# Editing a minibinder against an N-acetyltransferase

Target N-acetyltransferase: MKNLNKRFFMVFIHSTANVAKEAKIGEETKVWQNVQIREFANIGKNCILSKDVYIAENVSIGARCKIQNSVSVFQGVTLEDDVFVGPNVAFTNDKIPRAFNENWEITPTLVRKGASIGANATIVCGVTIGKYAMVAAGSVVTKDVEDYSLVIGNPAKHYSYIDKMGNKVNAKPN

Starting minibinder: SMRAIIYVEKEDQQEAKEAFEEAGYEAELEDVPPLDEYRVIAYIDDTKEDRERARRVLAEVAQ

Modelled complex:
């Protein structure tokens, strides 16, 4: 019997995906069609990276994340455990984008544990999306989202509190 | 098709490769020494059934 502390696991990578050798990918994560994963990205266990997803260099993604079709997780974006990112969600990382500015700086974004981001939402950089928060589909987030908050609209605003399962509640959980 | 990337210790790498080859898979080694990673790449079908079959091969190596 092998030593129980020995590493014995596998990761599944679709033949069309381009994954840098230097990327770290956790046990049982599945990488689907046309996904690109850059050098030194660190992806946790049991994630699903759906088709056409892009993961930039040095990006950190926690365990059990589901990143749906055509999402780009740019440098500066961090996803904690149990994050859901719906299809076509847009993250940004340059607060003042100008094509001619060679000195631009990354503005970070943090998506906390258990948060979910609905399809086609835009997350303007420089925000934290709180634990178990929910961003409604099509919303444009420009400010921090409170833990357990459902936010809707453009700009996204607090609509209600929700529990971990996404059910509306009258008061912030904890 | 799909690549199963098998993460094992350096001392188990050749045994794992041979186990996958005996099971009928094309397999190769991929070493990433700067990361202290010694891998086997097995080329499997893109089906739930073949992913499960590959898992069983690895489980036998681990025993």
């Amino acid at each position: 019997m092998k030593n129980l502390n020995k590493r014995f696991f596998m990761v599944f990578i679709h033949s069309t995906a381009n994954v840098a050798k230097e990327a770290k990918i956790g046990e049982e994560t599945k990488v689907w069609q046309n996904v690109q994963i850059r050098e030194f990205a660190n992806i946790g266990k049991n994630c699903i990276l759906s088709k056409d997803v892009y993961i930039a260099e040095n990006v950190s993604i926690g365990a059990r994340c589901k990143i749906q079709n055509s999402v780009s997780v740019f440098q500066g974006v961090t996803l904690e455990d149990d994050v859901f990112v719906g299809p076509n969600v847009a993250f940004t990382n340059d607060k003042i984008p100008r094509a001619f500015n060679e000195n631009w700086e990354i503005t970070p974004t943090l998506v906390r544990k258990g948060a979910s981001i609905g399809a086609n939402a835009t997350i303007v950089c420089g925000v934290t999306i709180g634990k178990y928060a929910m961003v409604a589909a099509g919303s444009v987030v420009t400010k921090d989202v409170e833990d357990y908050s459902l936010v809707i609209g453009n700009p996204a605003k607090h609509y209600s509190y929700i529990d971990k399962m996404g059910n509306k509640v009258n008061a912030k959980p904890n | 098709s799909m690549r199963a990337i098998i993460y094992v210790e350096k001392e188990d790498q050749q045994e794992a490769k041979e186990a996958f080859e005996e099971a009928g898979y094309e397999a190769e080694l991929e070493d990433v020494p700067p990361l202290d990673e010694y891998r086997v790449i097995a080329y499997i079908d893109d089906t739930k059934e073949d992913r499960e079959r590959a898992r069983r091969v690895l489980a036998e190596v681990a025993q």

Nothing was measured: all structures and effects on binding are a model's predictions.

## R3N and Y38L

With R3N and Y38L made, the binder was predicted to grip more loosely than the incumbent, the best design so far. In the binder's first strand, Arg3 had lain against target Ile13 and hydrogen-bonded to the backbone of target His14 and Ala17. The shorter asparagine kept only the main-chain bond to Ile13. Position 38 had merely grazed the target. The mutant was discarded.

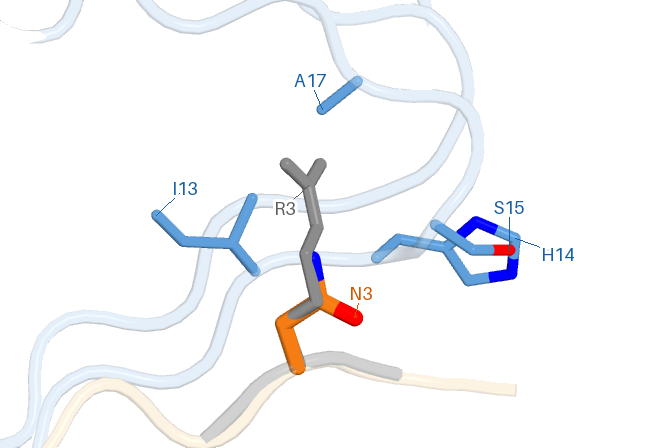
R3N near target Ile13, His14 and Ala17, with the old side chain gray, the new one orange and target residues blue. Each close-up shows one of several predicted models, with close polar atoms joined by dashes; the text follows the consensus of the predictions, so the two can differ.

## S1Q and I44R

When S1Q and I44R went in, predicted affinity fell sharply. Ser1 had hydrogen-bonded to target Ser15, and Ile44, in the third strand, had rested on target Phe12. A charged arginine may suit that hydrophobic spot poorly, but the mutant could not be placed reliably on the target, so its contacts were unknown.

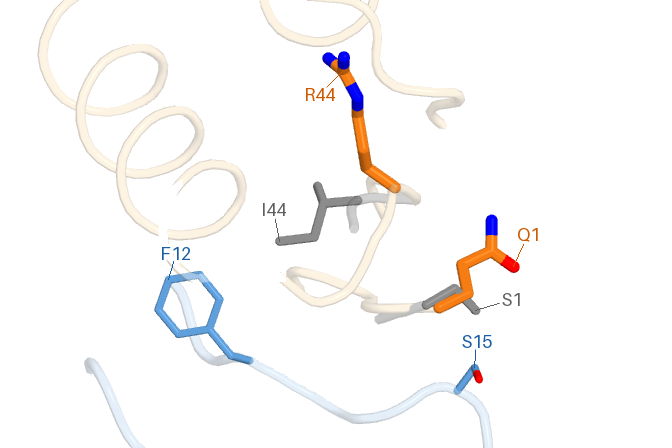
S1Q and I44R with target Phe12 and Ser15.

## S1L and Y7W

With S1L and Y7W in place, computed binding dropped steeply. Leucine kept the backbone bonds to target Ser15 but lacked serine's hydrogen-bonding hydroxyl. In the first strand, Trp7 touched target Phe9 and Val11 as tyrosine had. Either the missing hydroxyl or the bulkier ring could have been responsible.

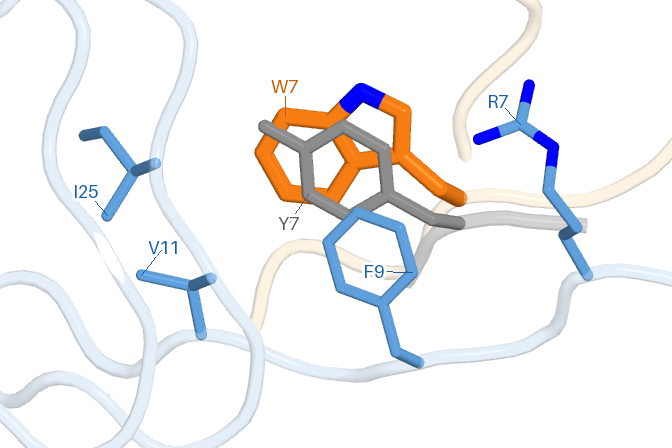
Y7W beside target Phe9 and Val11.

## E11I and R51E

The mutant carrying E11I and R51E was expected to hold the target far more loosely. Ile11, in the first helix, gave up a salt bridge to target Lys6. Glu51, in the second, stayed against target Phe12 and formed a salt bridge with target Lys30, which apparently did not compensate. Binder Arg3 also slipped off target Ile13.

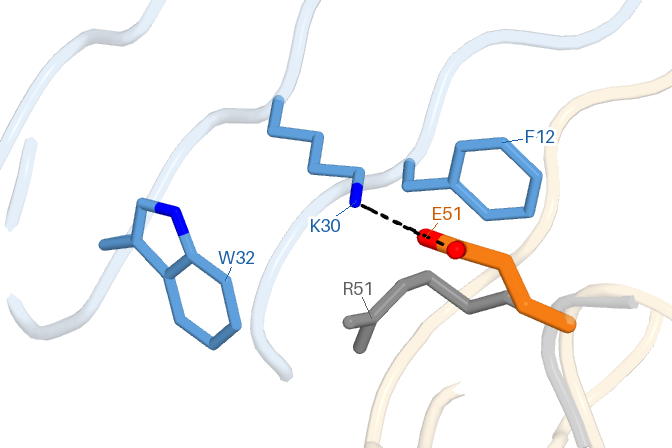
R51E among target Phe12, Lys30 and Trp32.

## I5V and P34E

Introducing I5V and P34E raised the predicted affinity. Valine, a β-branched residue suited to strands, preserved isoleucine's backbone bond to target Val11 and its contact with target Ile13. Loop residue Pro34 had no lasting contact, and Glu34 sat near the like-charged target Glu22. These contacts did not explain the gain. Both edits were carried forward in a new incumbent.

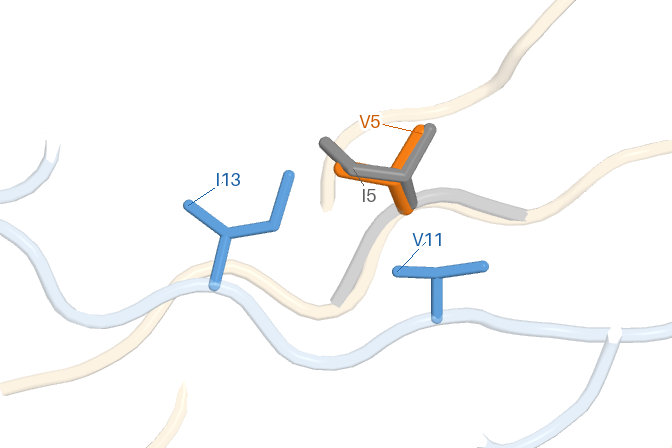
I5V beside target Val11 and Ile13.

## Y7F and E9K

With Y7F and E9K, modelled binding fell. Phe7 retained the contacts with target Phe9 and Val11, though not with Arg7. Binder Glu9 had touched target Lys6 and formed a salt bridge and a hydrogen bond with target Arg7; lysine lost these, and binder Asp12 lost its bridge to Lys6. Reversing a charge beside this basic loop was the likelier cause.

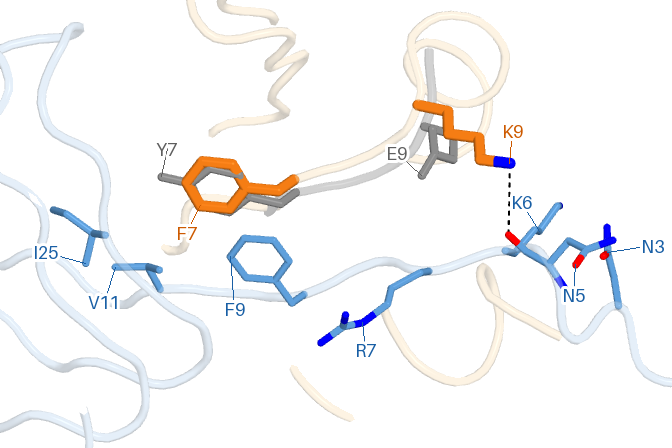
Y7F and E9K near target Lys6, Arg7, Phe9 and Val11.

## M2Q and L58R

Once M2Q and L58R were made, the predicted grip was much looser than the incumbent's. Met2, in the first strand, had nestled among target Phe12, Ile13, His14 and Trp32, which polar glutamine only brushed. Arg58, in the second helix, gained a salt bridge to target Glu27 but brought charge to leucine's place against target Phe8, Phe9 and Met10. Both edits plausibly weakened hydrophobic packing.

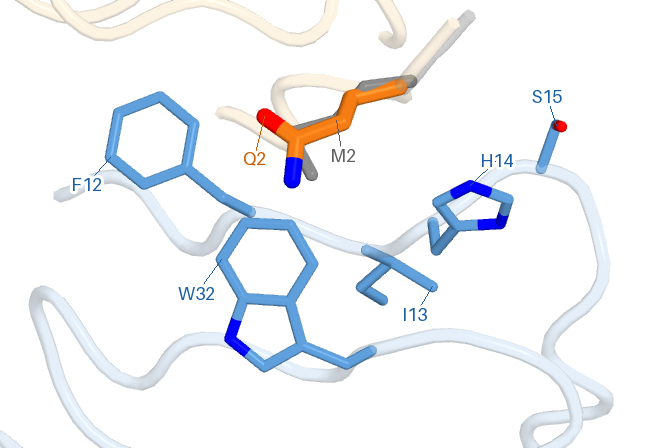
M2Q among target Phe12, Ile13, His14 and Trp32.

## V32I, E34N and E37D

Putting in V32I, E34N and E37D lowered the computed affinity. In the second strand, Ile32 met target Lys21 as valine had. Asn34 removed the like charge near target Glu22, and Asp37 lost a faint contact with target Arg7. Binder Glu30 gained a salt bridge to Lys21, while binder Asp36 lost its backbone bond to Arg7. No clear cause emerged.

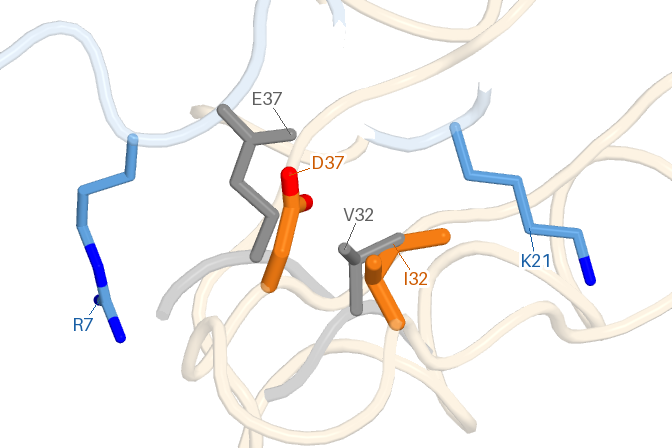
V32I and E37D with target Arg7 and Lys21.

## R39Y, L58W and A62M

With R39Y, L58W and A62M in place, predicted binding fell a long way. Tyr39, in the third strand, lost arginine's hydrogen bond to the backbone of target Lys21. In the second helix, Trp58 lost touch with target Phe9, and Met62 left alanine's spot on target Phe8. The larger side chains may have fitted this surface poorly.

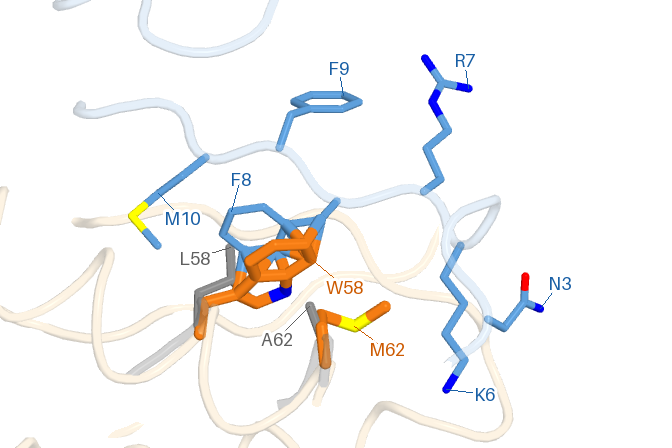
L58W and A62M near target Phe8, Phe9 and Met10.

## R3F and V8I

The binder with R3F and V8I was expected to grip less tightly than the incumbent. Phe3 kept the main-chain bond to target Ile13, but traded arginine's side-chain contacts for one with target Ser15. Loop residue Ile8 still touched target Phe8, although binder Glu9 and Asp36 lost hydrogen bonds to target Arg7. Losses at either site could have mattered.

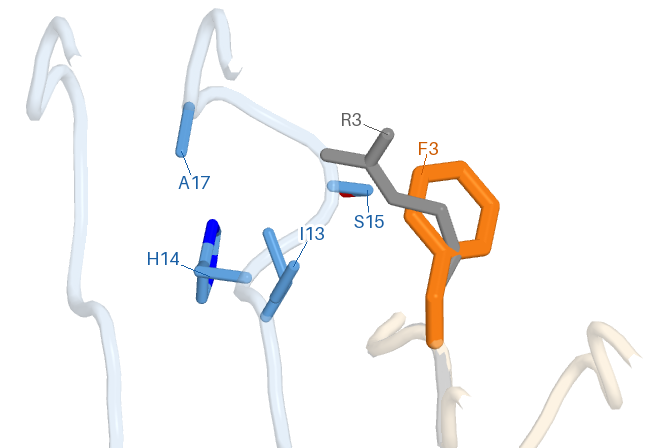
R3F near target Ile13, His14, Ser15 and Ala17.

## S1A, V5P and A54F

When S1A, V5P and A54F were introduced, modelled affinity dropped sharply. Ala1 lacked the hydroxyl that had bonded to target Ser15. Pro5 kept a backbone bond to target Val11, but proline has no amide hydrogen and tends to distort strands. Phe54 added bulk where the second helix met target Met10. Binder Ala4 and Ile6 lost contact with target Phe12 and Met10, respectively, suggesting a disturbed strand.

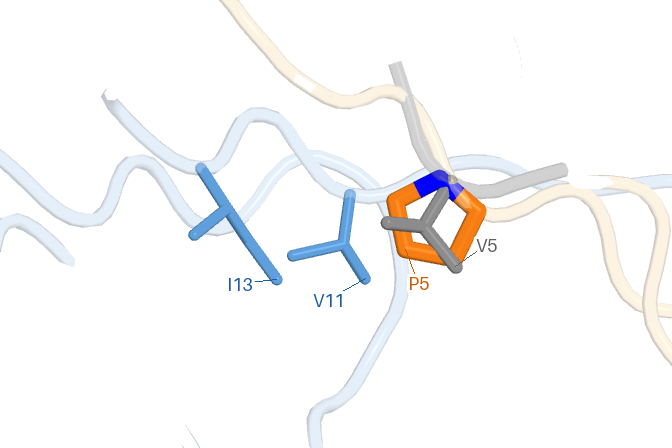
V5P beside target Val11 and Ile13.

## M2F and D36G

With M2F and D36G, computed binding declined. Phe2 reached the same target residues as methionine, including Phe12 and Trp32, but binder Arg3 came away from target Ile13. Gly36 lost the backbone bond to target Arg7. A rigid ring may have fitted less well, or glycine may have loosened the third strand.

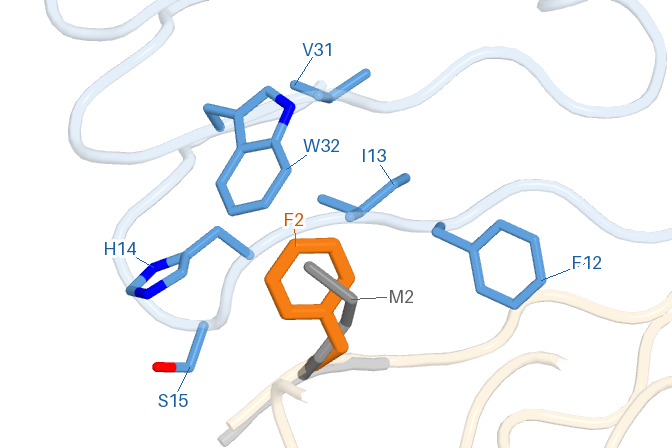
M2F among target Phe12, Ile13, His14 and Trp32.

## R3Y and D12E

Once R3Y and D12E were made, the binder was predicted to grip about as tightly as the incumbent. Tyr3 lost arginine's bonds to target His14 and Ala17, yet lay against both Ile13 and Ser15, perhaps in compensation. Glu12, in the first helix, stayed on target Phe8 but lost the salt bridge to Lys6. Neither edit was kept.

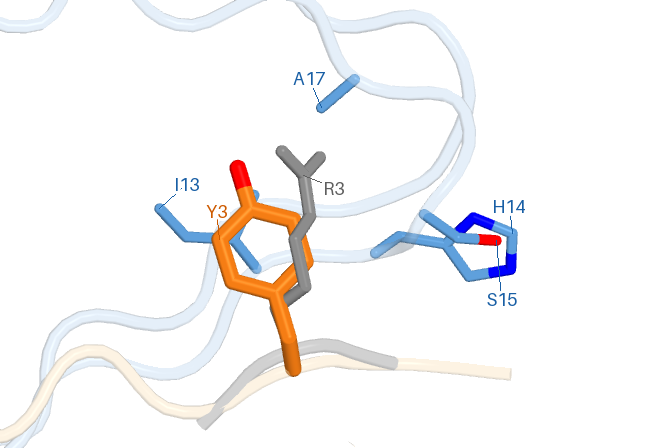
R3Y near target Ile13, His14, Ser15 and Ala17.

## R3N, D36N and D46S

Adding R3N, D36N and D46S reduced the predicted affinity. Asn3 again kept only its main-chain bond to target Ile13, and Asn36 lost the bond to target Arg7. Loop position 46 made only faint contacts before and after. Since tyrosine had been tolerated at position 3, side-chain contact with Ile13 may have mattered more than arginine's hydrogen bonds.

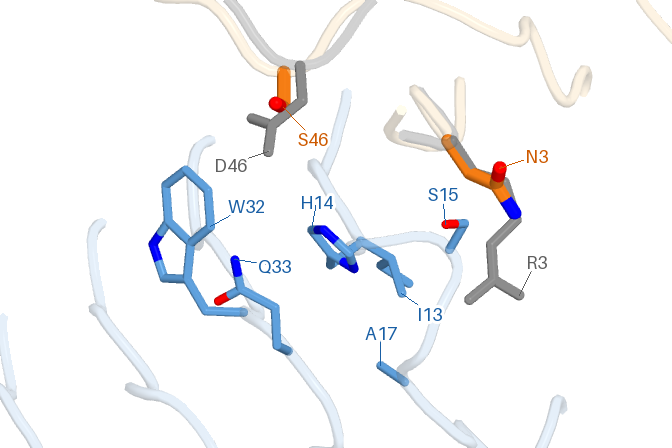
R3N and D46S with target Ile13, His14 and Trp32.

## I6F and R51Q

With I6F and R51Q in place, modelled binding fell steeply. Phe6, in the first strand, still touched target Met10, and Gln51 still touched target Phe12. However, binder Ala54 lost Met10, and binder Arg55 shifted its packing from target Glu28 to Met10. The larger ring may have displaced the second helix, though neither edit was tested alone.

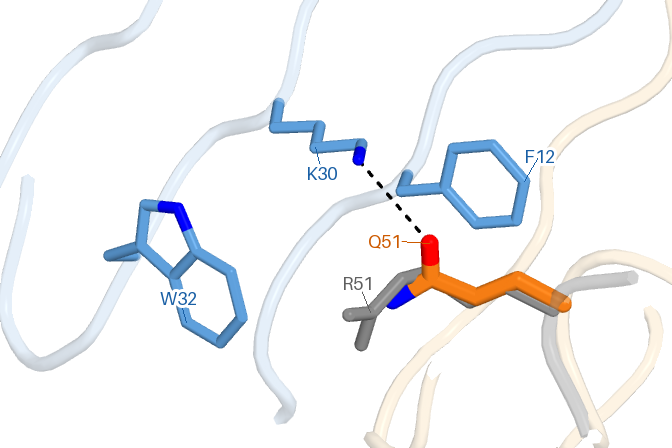
R51Q among target Phe12, Lys30 and Trp32.

## V8K and L58M

The mutant with V8K and L58M was expected to grip far more weakly. Lys8 remained on target Phe8, and Met58 on target Phe8, Phe9 and Met10, while binder Asp12 lost Phe8. Such similar contacts explained little. Lysine's charge near the basic target loop, or the loss of leucine's branched shape, may have been costly.

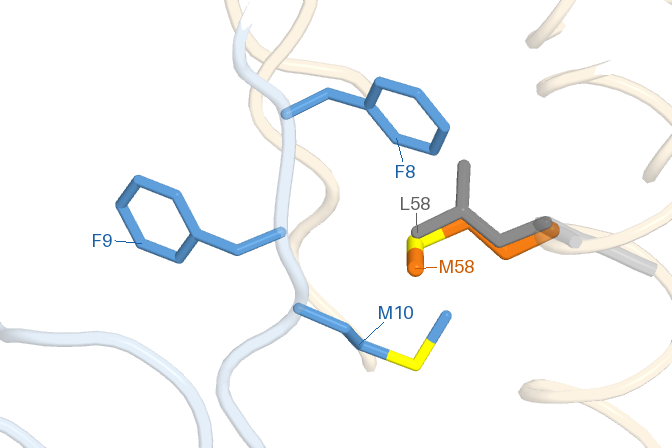
L58M against target Phe8, Phe9 and Met10.

## R51H and A54P

When R51H and A54P went in, computed affinity fell greatly. His51 kept the contact with target Phe12 and added Lys30, and Pro54 still met target Met10. Proline within a helix removes a backbone hydrogen bond, however, so it may have bent the second helix. Consistent with this, binder Arg55 no longer lay against target Glu28.

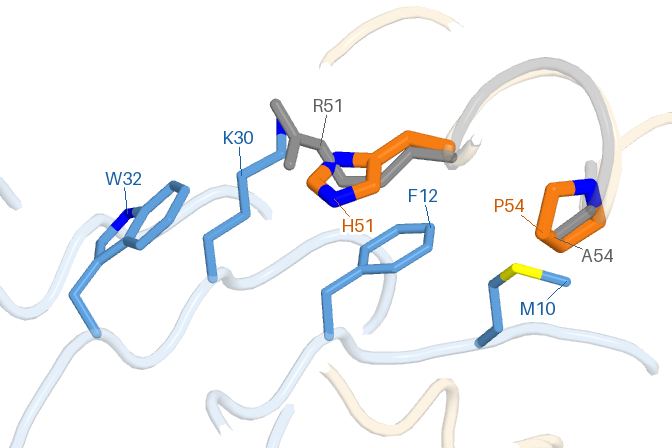
R51H and A54P near target Met10, Phe12 and Lys30.

## Y7V, K48E and R51M

With Y7V, K48E and R51M in place, predicted binding rose. Val7 gave up contacts with target Arg7 and Val11 but stayed paired with Phe9. In the second helix, Lys48 had made no lasting contact, whereas Glu48 formed a salt bridge with target Lys30. Met51 extended arginine's contact with target Phe12 to Lys30 and Trp32. Complementary charge beside a flexible nonpolar side chain plausibly helped, but no edit could be credited alone. All three entered the new incumbent.

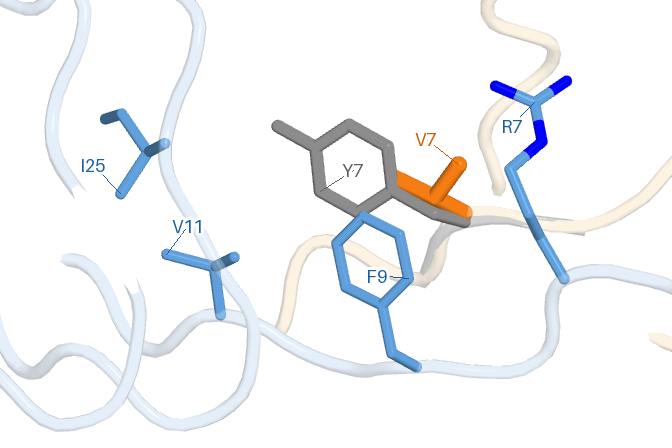
Y7V beside target Phe9 and Val11.

## M2L and A4Q

Once M2L and A4Q were made, the predicted grip was far looser than the incumbent's. Leu2 failed to reach target Trp32. Gln4 put a larger, polar group in alanine's place against target Met10 and Phe12. Between them, binder Arg3 lost its side-chain contacts, suggesting that this stretch of strand had shifted. The incumbent stood.

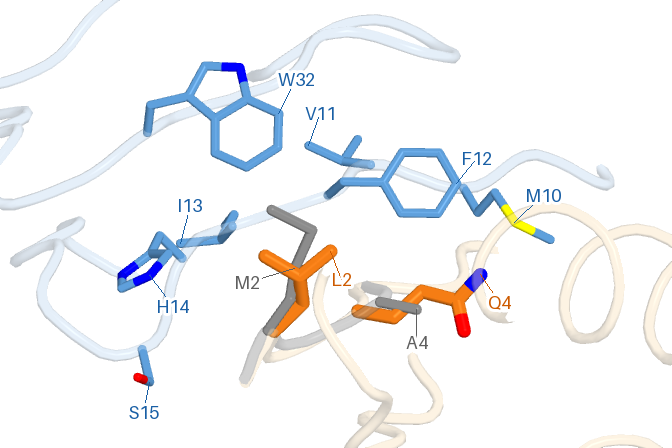
M2L and A4Q near target Met10, Phe12 and Trp32.

## The resulting design

The best design carried I5V, Y7V, P34E, K48E and R51M. It had a confidently modelled interface and was predicted to bind far better than the starting binder.

Final sequence: SMRAVIVVEKEDQQEAKEAFEEAGYEAELEDVPELDEYRVIAYIDDTEEDMERARRVLAEVAQ

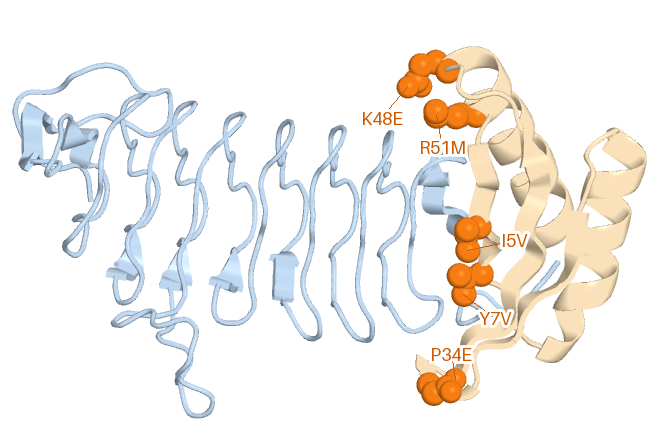
The final complex, with the target pale blue, the binder pale orange and side chains that differ from the start as orange spheres.

## What this target wants

The predictions favored a binder strand paired with target Phe9, Val11 and Ile13. Along it, they favored serine at position 1, methionine at 2 reaching target Trp32, arginine or perhaps tyrosine at 3 covering target Ile13, and compact nonpolar residues from 4 through 8. The hydrophobic surface of target Phe8, Met10 and Phe12 was best matched by binder Ile44, Met51, Ala54, Leu58 and Ala62.

Around this core, the predictions favored acidic residues: binder Glu9, Glu11 and Asp12 facing target Lys6 and Arg7, and binder Glu48 facing target Lys30. They disfavored proline in the pairing strand or second helix, added bulk or polarity against the hydrophobic surface, and positive charge near the basic loop. Because every mutant combined edits, these preferences remain inferences about individual positions.